The target is the 50S ribosomal protein L11 methyltransferase from Xanthomonadaceae, possibly just one domain of it: ERLGGGDVLDFGCGSGILALAALKLGAVYAVGVDNDPQALLASRENALRNRVAERLEVYLPAEAPVRRYPVVVANILASTLVALAERLAGYVAPGGRLALSGILRGEEEEVLRCYAVWLDVLGCEEEDGWIRIDGVRRC

The starting design is a 73-residue minibinder: MSEVEELFEKLKRELKMFMRLFGEDMGEEDVREAIRELLEVFRDMVRPLAGSEEAVEEFERRFLEELLEAFKR

Backbone model:
């Protein structure tokens, strides 16, 4: 009845709030990835405080498991989204969902062009100068 | 405090996006319950950063109002 029972990857997880939100909304398991070791520590502490620590794993990008997820979210800079597009798309299971944010108005065309290789884009919305893009991974 | 405010605005945008993309198949009551659970997560993350319990309550109220508004058309 909630978000569904799949796993979520939160790329650029920061303090882990999106991963934790996914778990509270019905995700079975969450993986967070962040370049900043302090973000990983904060994510683990937040998961412990919210009693979901055994349902969250966090990694530096070089250490993240190679696997696919039904849902991937990434809130990172547009230049990084473009640079890592093949990798991020590769985390998405065929037919899975990818949501991208951290994109400023004016940056969305390059991101859209880049990800159109792998995604059927469902939406590109703006709020307060920030862009979000979501789509479904083609097989 | 500006650190907490920046965190709040960033998380609000991220959660609004997340809920719109992945919560749209949920019934209205299920959405409200999920928001209450997210409020608990938000409060626990903000409390160590806030300077007072009043500040925590204020961010809690704002979080609830703004996230619920994101689900209205």
């Amino acid at each position: 009845e909630r978000l569904g029972g799949g796993d979520v990857l939160d790329f650029g997880c920061g303090s882990g709030i999106l991963a934790l939100a996914a778990l509270k909304l019905g995700a079975v398991y969450a993986v967070g990835v962040d370049n900043d070791p302090q973000a990983l520590l904060a994510s683990r502490e937040n998961a412990l405080r919210n009693r979901v620590a055994e349902r969250l794993e966090v990694y530096l990008p070089a250490e993240a498991p190679v696997r696919r997820y039904p849902v991937v979210v990434a809130n990172i800079l547009a230049s990084t989204l473009v640079a890592l597009a093949e990798r991020l798309a590769g985390y998405v299971a065929p037919g899975g969902r990818l949501a991208l944010s951290g994109i400023l108005r004016g940056e969305e065309e390059e991101v859209l062009r880049c990800y159109a290789v792998w995604l059927d884009v469902l939406g590109c919305e703006e709020e307060d100068g920030w862009i979000r893009i979501d789509g479904v991974r083609r097989c | 405090m500006s650190e907490v405010e920046e965190l709040f605005e960033k998380l609000k945008r991220e959660l609004k996006m997340f809920m719109r993309l992945f919560g749209e198949d949920m019934g209205e009551e299920d959405v409200r319950e999920a928001i209450r659970e997210l409020l608990e997560v938000f409060r626990d993350m903000v409390r160590p950063l806030a300077g007072s319990e009043e500040a925590v309550e204020e961010f809690e109220r704002r979080f609830l109002e703004e996230l619920l508004e994101a689900f209205k058309r």

Two binder helices lie against the site. On the target, a largely nonpolar helical surface running from I17 to L25 adjoins strands that carry V73, N75, A99 and W130. Charged residues line the edges, including target K24, E127, D128 and R132.

All structures here are computed, and every change in binding is a prediction, with nothing measured. Each design adds substitutions to the reference, the best binder so far, and they are kept only if that design becomes the new reference.

Q: The first design changes F to E at position 22 and M to R at position 45. Binder F22 rests on target L3 and V71, and M45 on target S15, I17 and N46. Is this variant predicted to bind worse?

A: Yes, worse. No reliable bound structure emerges. Both substitutions put a charge beside nonpolar target side chains, which probably offer little in return for the water it must shed.

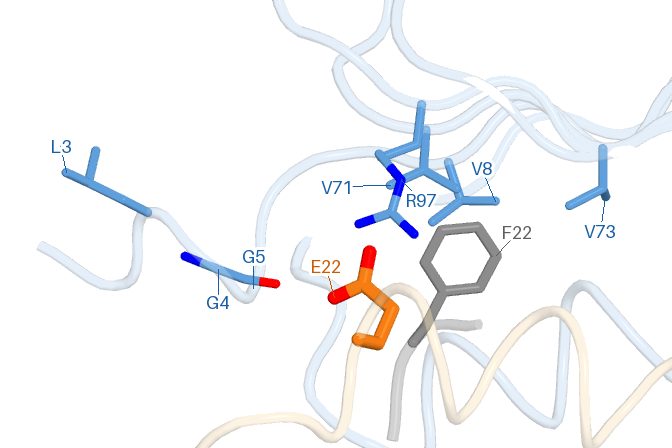
F to E at position 22 near target L3 and V71, with the old side chain gray, the new one orange and target residues blue. Dashes in these pictures mark polar contacts in a single prediction; a bond that most other predictions lack is treated as absent in the text.

Q: Take D to E at position 30 with L to S at position 38. Binder D30 has no lasting contact, while L38 lies against target A21. Is the pair expected to increase affinity?

A: No; a decrease is expected, and the binder's placement becomes uncertain. Small, polar serine may leave a gap over target A21, though the two substitutions are not separated.

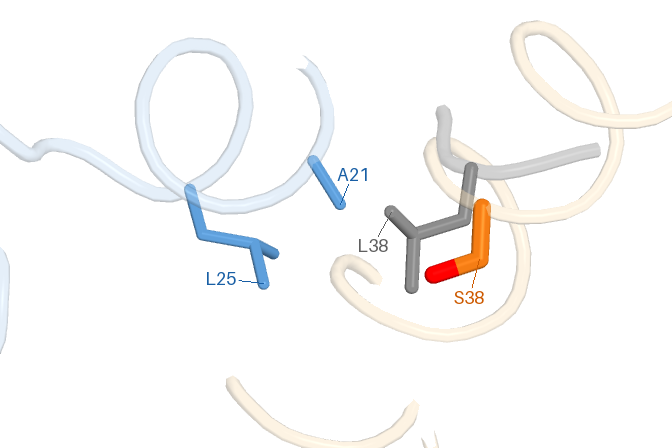
L to S at position 38, beside target A21 and L25.

Q: Binder E14 touches target L18 and hydrogen-bonds to target N75, and binder L38 covers target A21. With E to D at position 14 and L to N at position 38, where is the design predicted to stand?

A: Behind the reference, with no dependable binding geometry. The shorter aspartate may fall short of target N75, and asparagine brings an amide to a spot that had nonpolar packing.

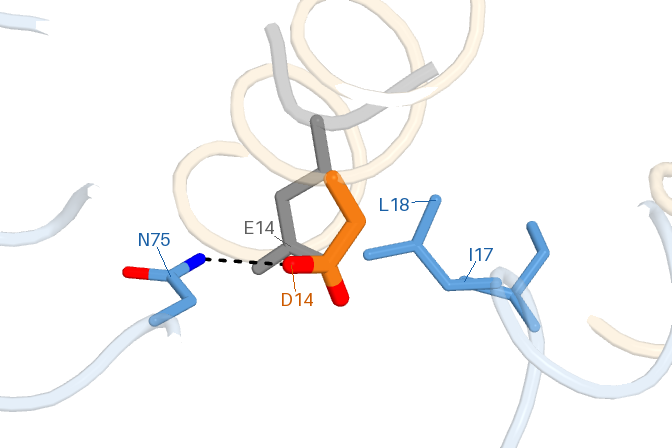
E to D at position 14, with target I17, L18 and N75.

Q: Next come L to I at position 11 and E to R at position 37. Binder L11 contacts target I17, and E37 lies along target K24. Is the modelled binding going to be worse?

A: Yes, worse, and the complex cannot be placed with confidence. Arginine could repel target K24, while isoleucine, which branches near the backbone, may fit less well than leucine.

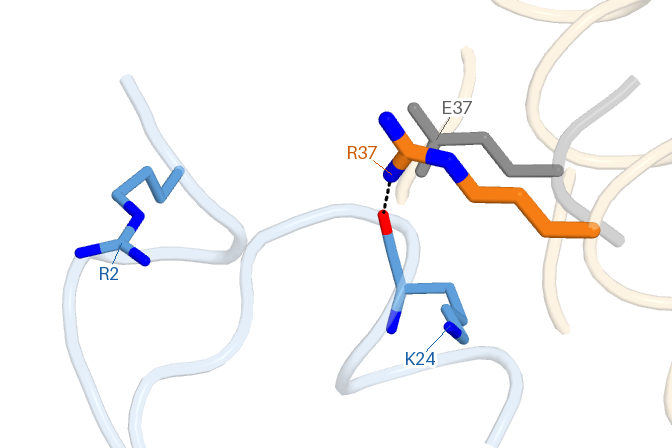
E to R at position 37, with target R2 and K24.

Q: This design combines L to V at position 15, D to E at position 30 and M to F at position 45. Binder L15 grazes target I17, L18 and A21, D30 has no regular partner, and M45 meets target S15, I17 and N46. Is higher affinity expected?

A: Yes, an increase is expected, and this becomes the reference. Binder F45 sits on target I17 and N46, while V15 and E30 make no persistent contact. Elsewhere, binder E14 gains a hydrogen bond to target S101. The ring may cover target I17 well, but the gain belongs to the three substitutions together.

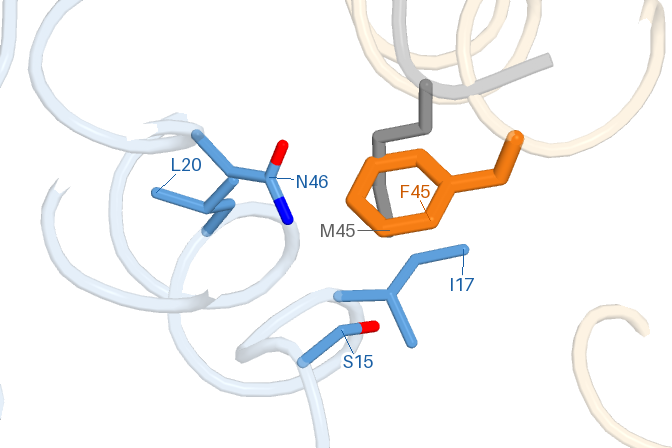
M to F at position 45, among target S15, I17, L20 and N46.

Q: Binder L38 now touches target A21, K24 and L25, and F45 touches target I17 and N46. Where do predictions put L to W at position 38 together with F to M at position 45?

A: Behind the reference. No convincing bound arrangement is found. Tryptophan may be too bulky to lie against the target helix, and the return to methionine may also cost something.

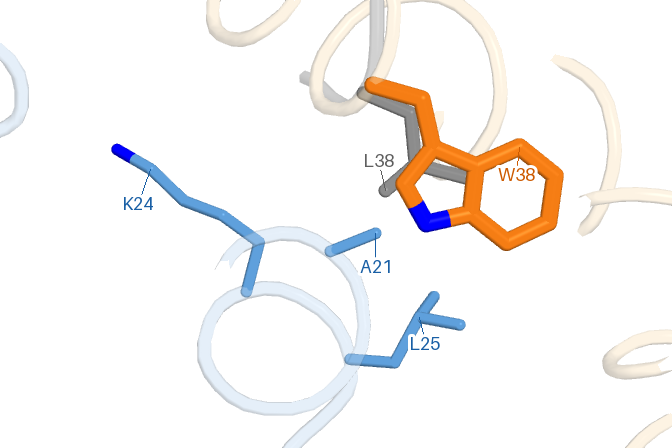
L to W at position 38, facing target A21, K24 and L25.

Q: Consider V to L at position 41 and F to M at position 42. Binder V41 leans on target L20 and K24, and F42 on target I17 and A21. Is this variant predicted to bind worse?

A: Yes, worse. Binder L41 shifts to target I17, L20 and N50, M42 keeps only target I17, and E14 loses its bond to target S101. Both replacements are nonpolar, so shape is the likely issue.

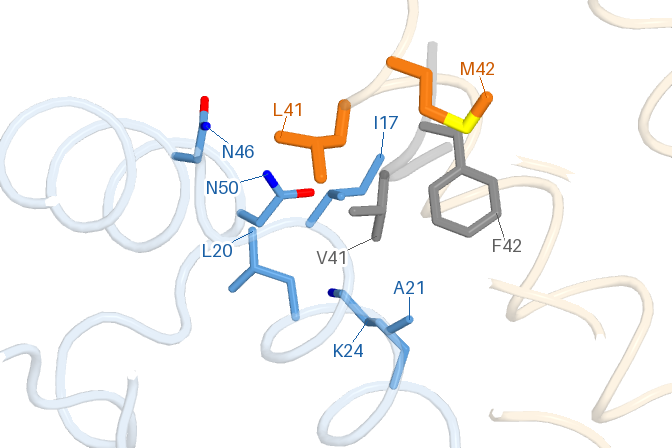
V to L at position 41 and F to M at position 42, near target I17, L20, A21 and K24.

Q: The substitutions here are E to R at position 24, E to Q at position 40 and D to E at position 44. Binder E24 and E40 just brush target E1 and N50 respectively, and D44 forms a salt bridge with target R49. Is affinity expected to rise?

A: No; little or no change is expected, and the reference stays. Binder E44 preserves the salt bridge, Q40 still only skims target N50, and R24 sits near the similarly charged target R97. These edge positions seem tolerant.

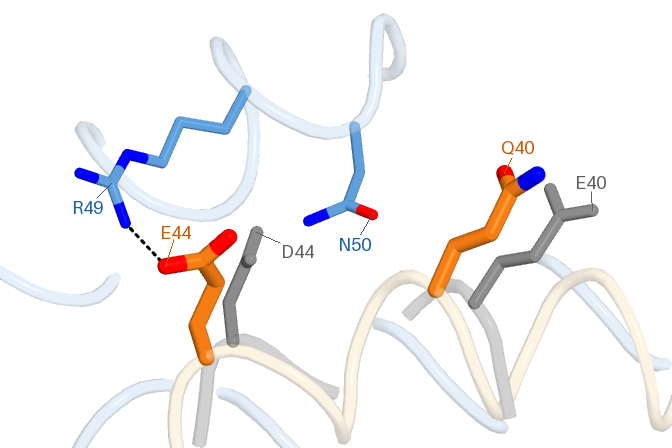
D to E at position 44 and E to Q at position 40, with target R49 and N50.

Q: Binder F18 sits among target L18, A21, A22, L25 and V73. Where is a design with F to V at position 18 predicted to stand?

A: Far ahead of the reference, which it replaces. Binder V18 retains target A21, A22 and L25, while neighbouring M17 gains target L18 and S101, and binder L21 reaches target A99. This substitution comes alone, so it earns the credit. The ring was probably too large for the space, and valine lets the helix settle.

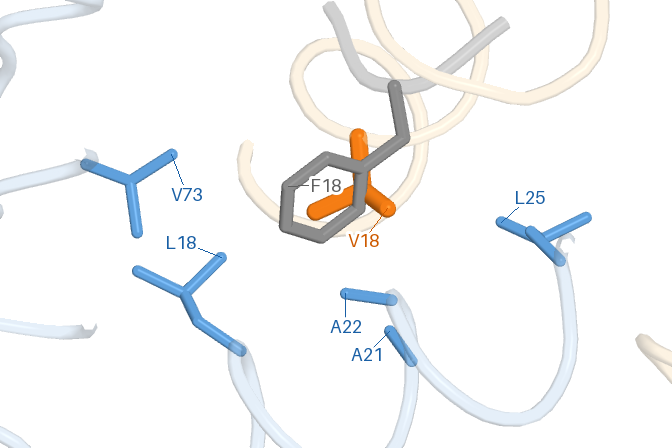
F to V at position 18, surrounded by target L18, A21, A22, L25 and V73.

Q: Now take E to R at position 9 and E to Q at position 14. Binder E9 lies near the acidic target E127 and D128, while E14 touches target L18 and hydrogen-bonds to target N75. Is predicted binding going to suffer?

A: No, it improves, and this is the new reference. Binder R9 forms a salt bridge with target D128. Binder Q14 stays on target L18, without the hydrogen bond in this model. Turning repulsion into attraction plausibly helps, as may removing a charge beside a leucine, but their shares are unknown.

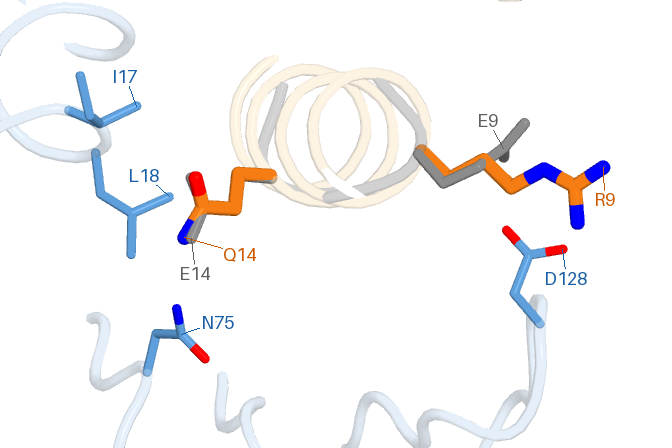
E to Q at position 14 and E to R at position 9, with target L18, N75 and D128.

Q: Binder L38 contacts target L20, A21 and K24, and V41 contacts target L20, N46 and N50. Are L to Y at position 38 and V to F at position 41 expected to increase affinity?

A: No; a large decrease is expected. Binder Y38 hydrogen-bonds to the backbone of target I17, and F41 keeps valine's partners. However, binder V18 loses target L18, and E40 loses a salt bridge to target R51. The two rings may wedge the surfaces apart.

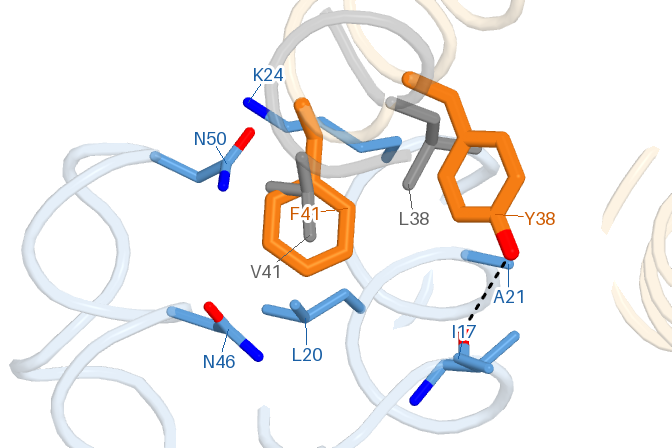
L to Y at position 38 and V to F at position 41, near target I17, L20, A21 and N50.

Q: At this point binder F45 rests on target I17. Where does F to L at position 45 fall in predicted binding?

A: About level with the reference, so phenylalanine stays. Binder L45 makes only glancing contact with target I17, while binder L21 picks up target A99 and binder A34 picks up target L25. An aromatic ring appears unnecessary here.

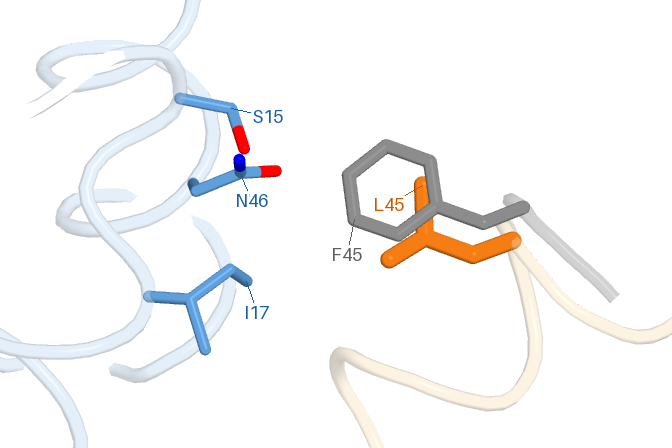
F to L at position 45, with target S15, I17 and N46.

Q: This design has R to S at position 13 and V to A at position 18. Binder R13 lies on target E127 and W130 and forms a salt bridge with target D128. Binder V18 touches target L18, A21, A22 and L25. Is it predicted to bind worse?

A: Yes, much worse. Binder S13 has no stable contact, A18 reaches only target A21, and R9 loses its salt bridge too. Alanine may underfill the space that phenylalanine crowded, although losing the arginine could account for much of the drop.

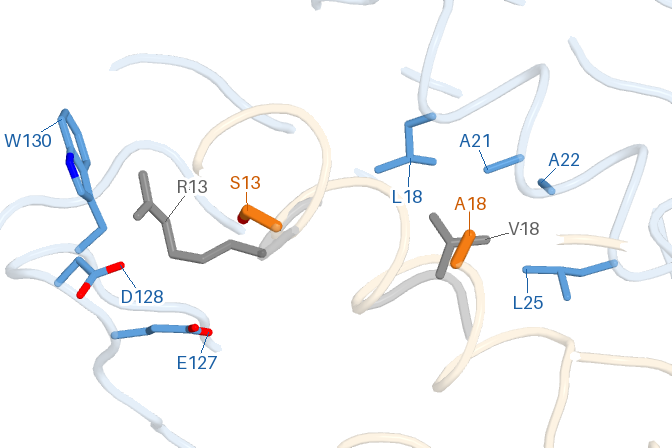
V to A at position 18 and R to S at position 13, with target A21, L25, D128 and W130.

Q: With binder R13 on target E127, D128 and W130, and F45 on target I17, are R to M at position 13 and F to H at position 45 expected to raise affinity?

A: No; a steep fall is expected. Binder M13 lies against target E127, W130 and R132 but cannot form a salt bridge. Binder H45 leaves target I17 and merely grazes target S15. Lost charge pairing and lost nonpolar cover could both contribute.

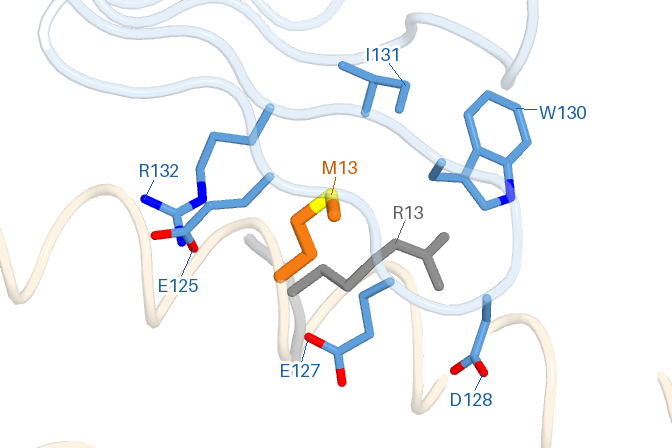
R to M at position 13, near target E127, D128, W130 and R132.

Q: Here the substitutions are G to I at position 23, E to D at position 24 and L to Y at position 38. Binder G23 and E24 lightly touch target L25 and E1 respectively, and L38 meets target L20, A21 and K24. Where is this variant predicted to stand?

A: Far behind the reference. Binder I23 and D24 find no steady partner, Y38 keeps only target A21, and M19 loses target L25. Tyrosine again looks a poor fit, though replacing a glycine near the helix end could also strain the binder.

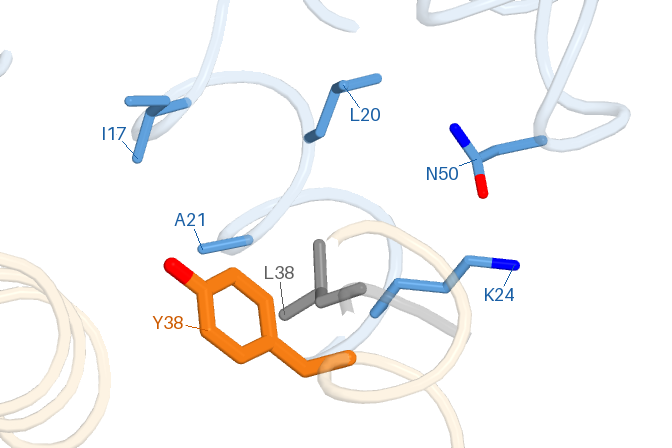
L to Y at position 38, alongside target I17, L20, A21 and K24.

Q: Suppose we change R to Y at position 13, where the binder meets target E127, D128 and W130, and L to M at position 38, where it meets target L20, A21 and K24. Is the computed binding going to be worse?

A: Yes, far worse. Binder Y13 touches target S101, W130 and I131 and hydrogen-bonds to the backbone of target G102 and I131. Binder M38 trades target L20 for L25. The new contacts apparently cannot make up for the missing salt bridge or leucine's shape.

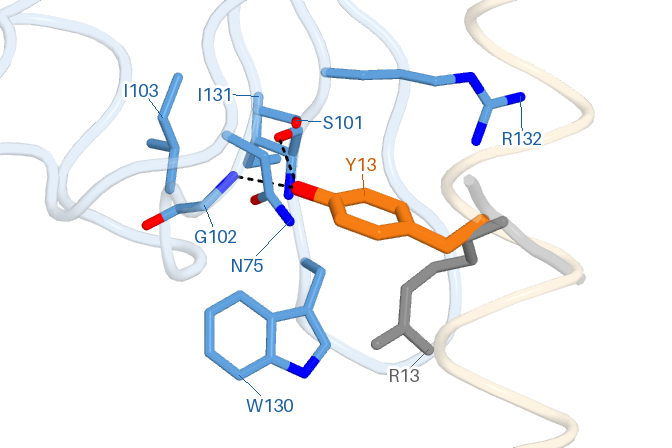
R to Y at position 13, among target S101, G102, W130 and I131.

Q: Binder R13 pairs with target D128 and lies on target E127 and W130, while Q14 touches target L18. Are R to Q at position 13 and Q to K at position 14 expected to increase affinity?

A: No; a decrease is expected. Binder Q13 only brushes target E127, W130 and R132, and K14 lies against target I17 and L18. Moving the positive charge one position along takes it from acidic partners to nonpolar ones, probably a poor exchange.

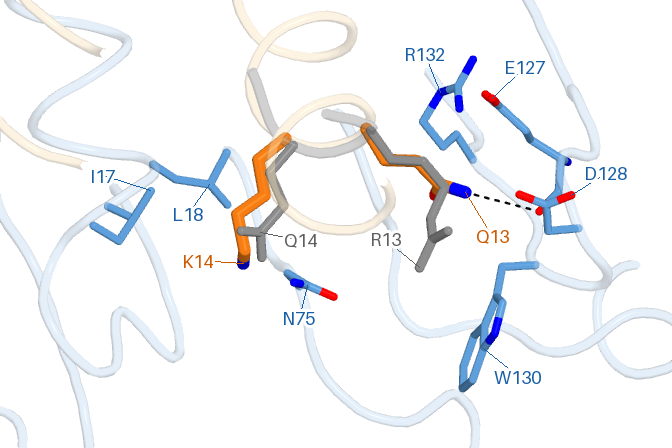
R to Q at position 13 and Q to K at position 14, with target I17, L18, D128 and W130.

Q: Binder R20 forms a salt bridge with target E125 but sits near the positive target R132. Binder F22 touches target V8, A22, L25, A27 and V71. Where do predictions place R to H at position 20 with F to Y at position 22?

A: Ahead of the reference, and both are carried forward. Binder H20 rests on target R132 and hydrogen-bonds to target D134. Binder Y22 lies on target L3, A22, L25, G26 and A27. Mostly neutral histidine likely eases the repulsion while tyrosine preserves aromatic packing, and either could drive the gain.

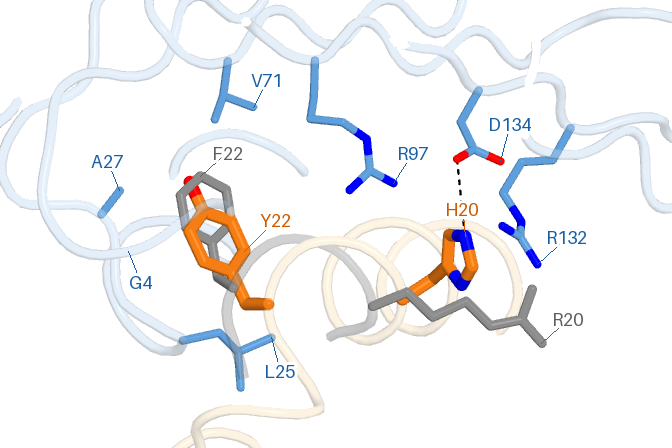
F to Y at position 22 and R to H at position 20, with target L25, A27, R132 and D134.

Q: Take R to V at position 9, Q to L at position 14 and E to N at position 37. Binder R9 and E37 form salt bridges with target D128 and K24 respectively, and E37 has a backbone hydrogen bond with target N50. Binder Q14 touches target I17 and L18 and now hydrogen-bonds to target N75. Is this variant predicted to bind worse?

A: Yes, much worse. Binder V9 hardly reaches target D128 and W130, L14 touches target L18 and N75 without a hydrogen bond, and N37 has no lasting contact. Binder R13 also loses its salt bridge. Removing so much polar pairing at once is the likely cause.

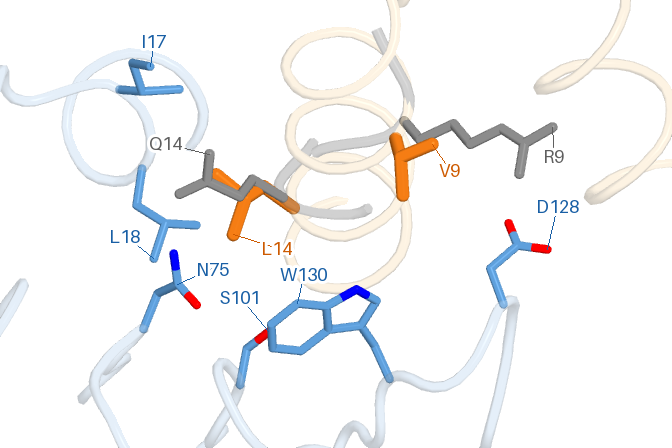
Q to L at position 14 and R to V at position 9, with target L18, N75, D128 and W130.

The best design overall is the one that introduced H20 and Y22: MSEVEELFRKLKRQVKMVMHLYGEDMGEEEVREAIRELLEVFRDFVRPLAGSEEAVEEFERRFLEELLEAFKR

It also carries R9, Q14, V15, V18, E30 and F45. It is predicted to bind far better than the start, and its interface is modelled with confidence.

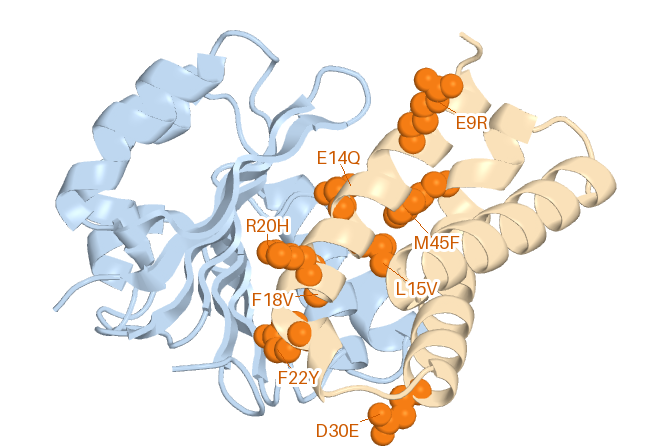
The final complex, target pale blue and binder pale orange, with side chains that differ from the start as orange spheres.

The predictions favor a nonpolar centre with carefully sized side chains. The clearest case is valine at binder position 18, against target A21, A22 and L25. Around it they favor keeping binder M17 toward the strands, an aromatic ring at 22, and L38, V41 and F42 along the target helix. At position 45, near target I17, phenylalanine and leucine do about equally well.

At the edges they favor matched polar groups: arginines at binder positions 9 and 13 for target D128, glutamine at 14 for target N75, histidine at 20 by target R132 and D134, and acidic residues at 37 and 44 for target K24 and R49.

They disfavor charges on the nonpolar surface, large rings at 18, 38 or 41, and removal of the salt bridges to target D128. Every design that replaces binder R13 or L38 is predicted to bind worse, though each includes another substitution, so those warnings rest on a recurring pattern and not on an isolated test.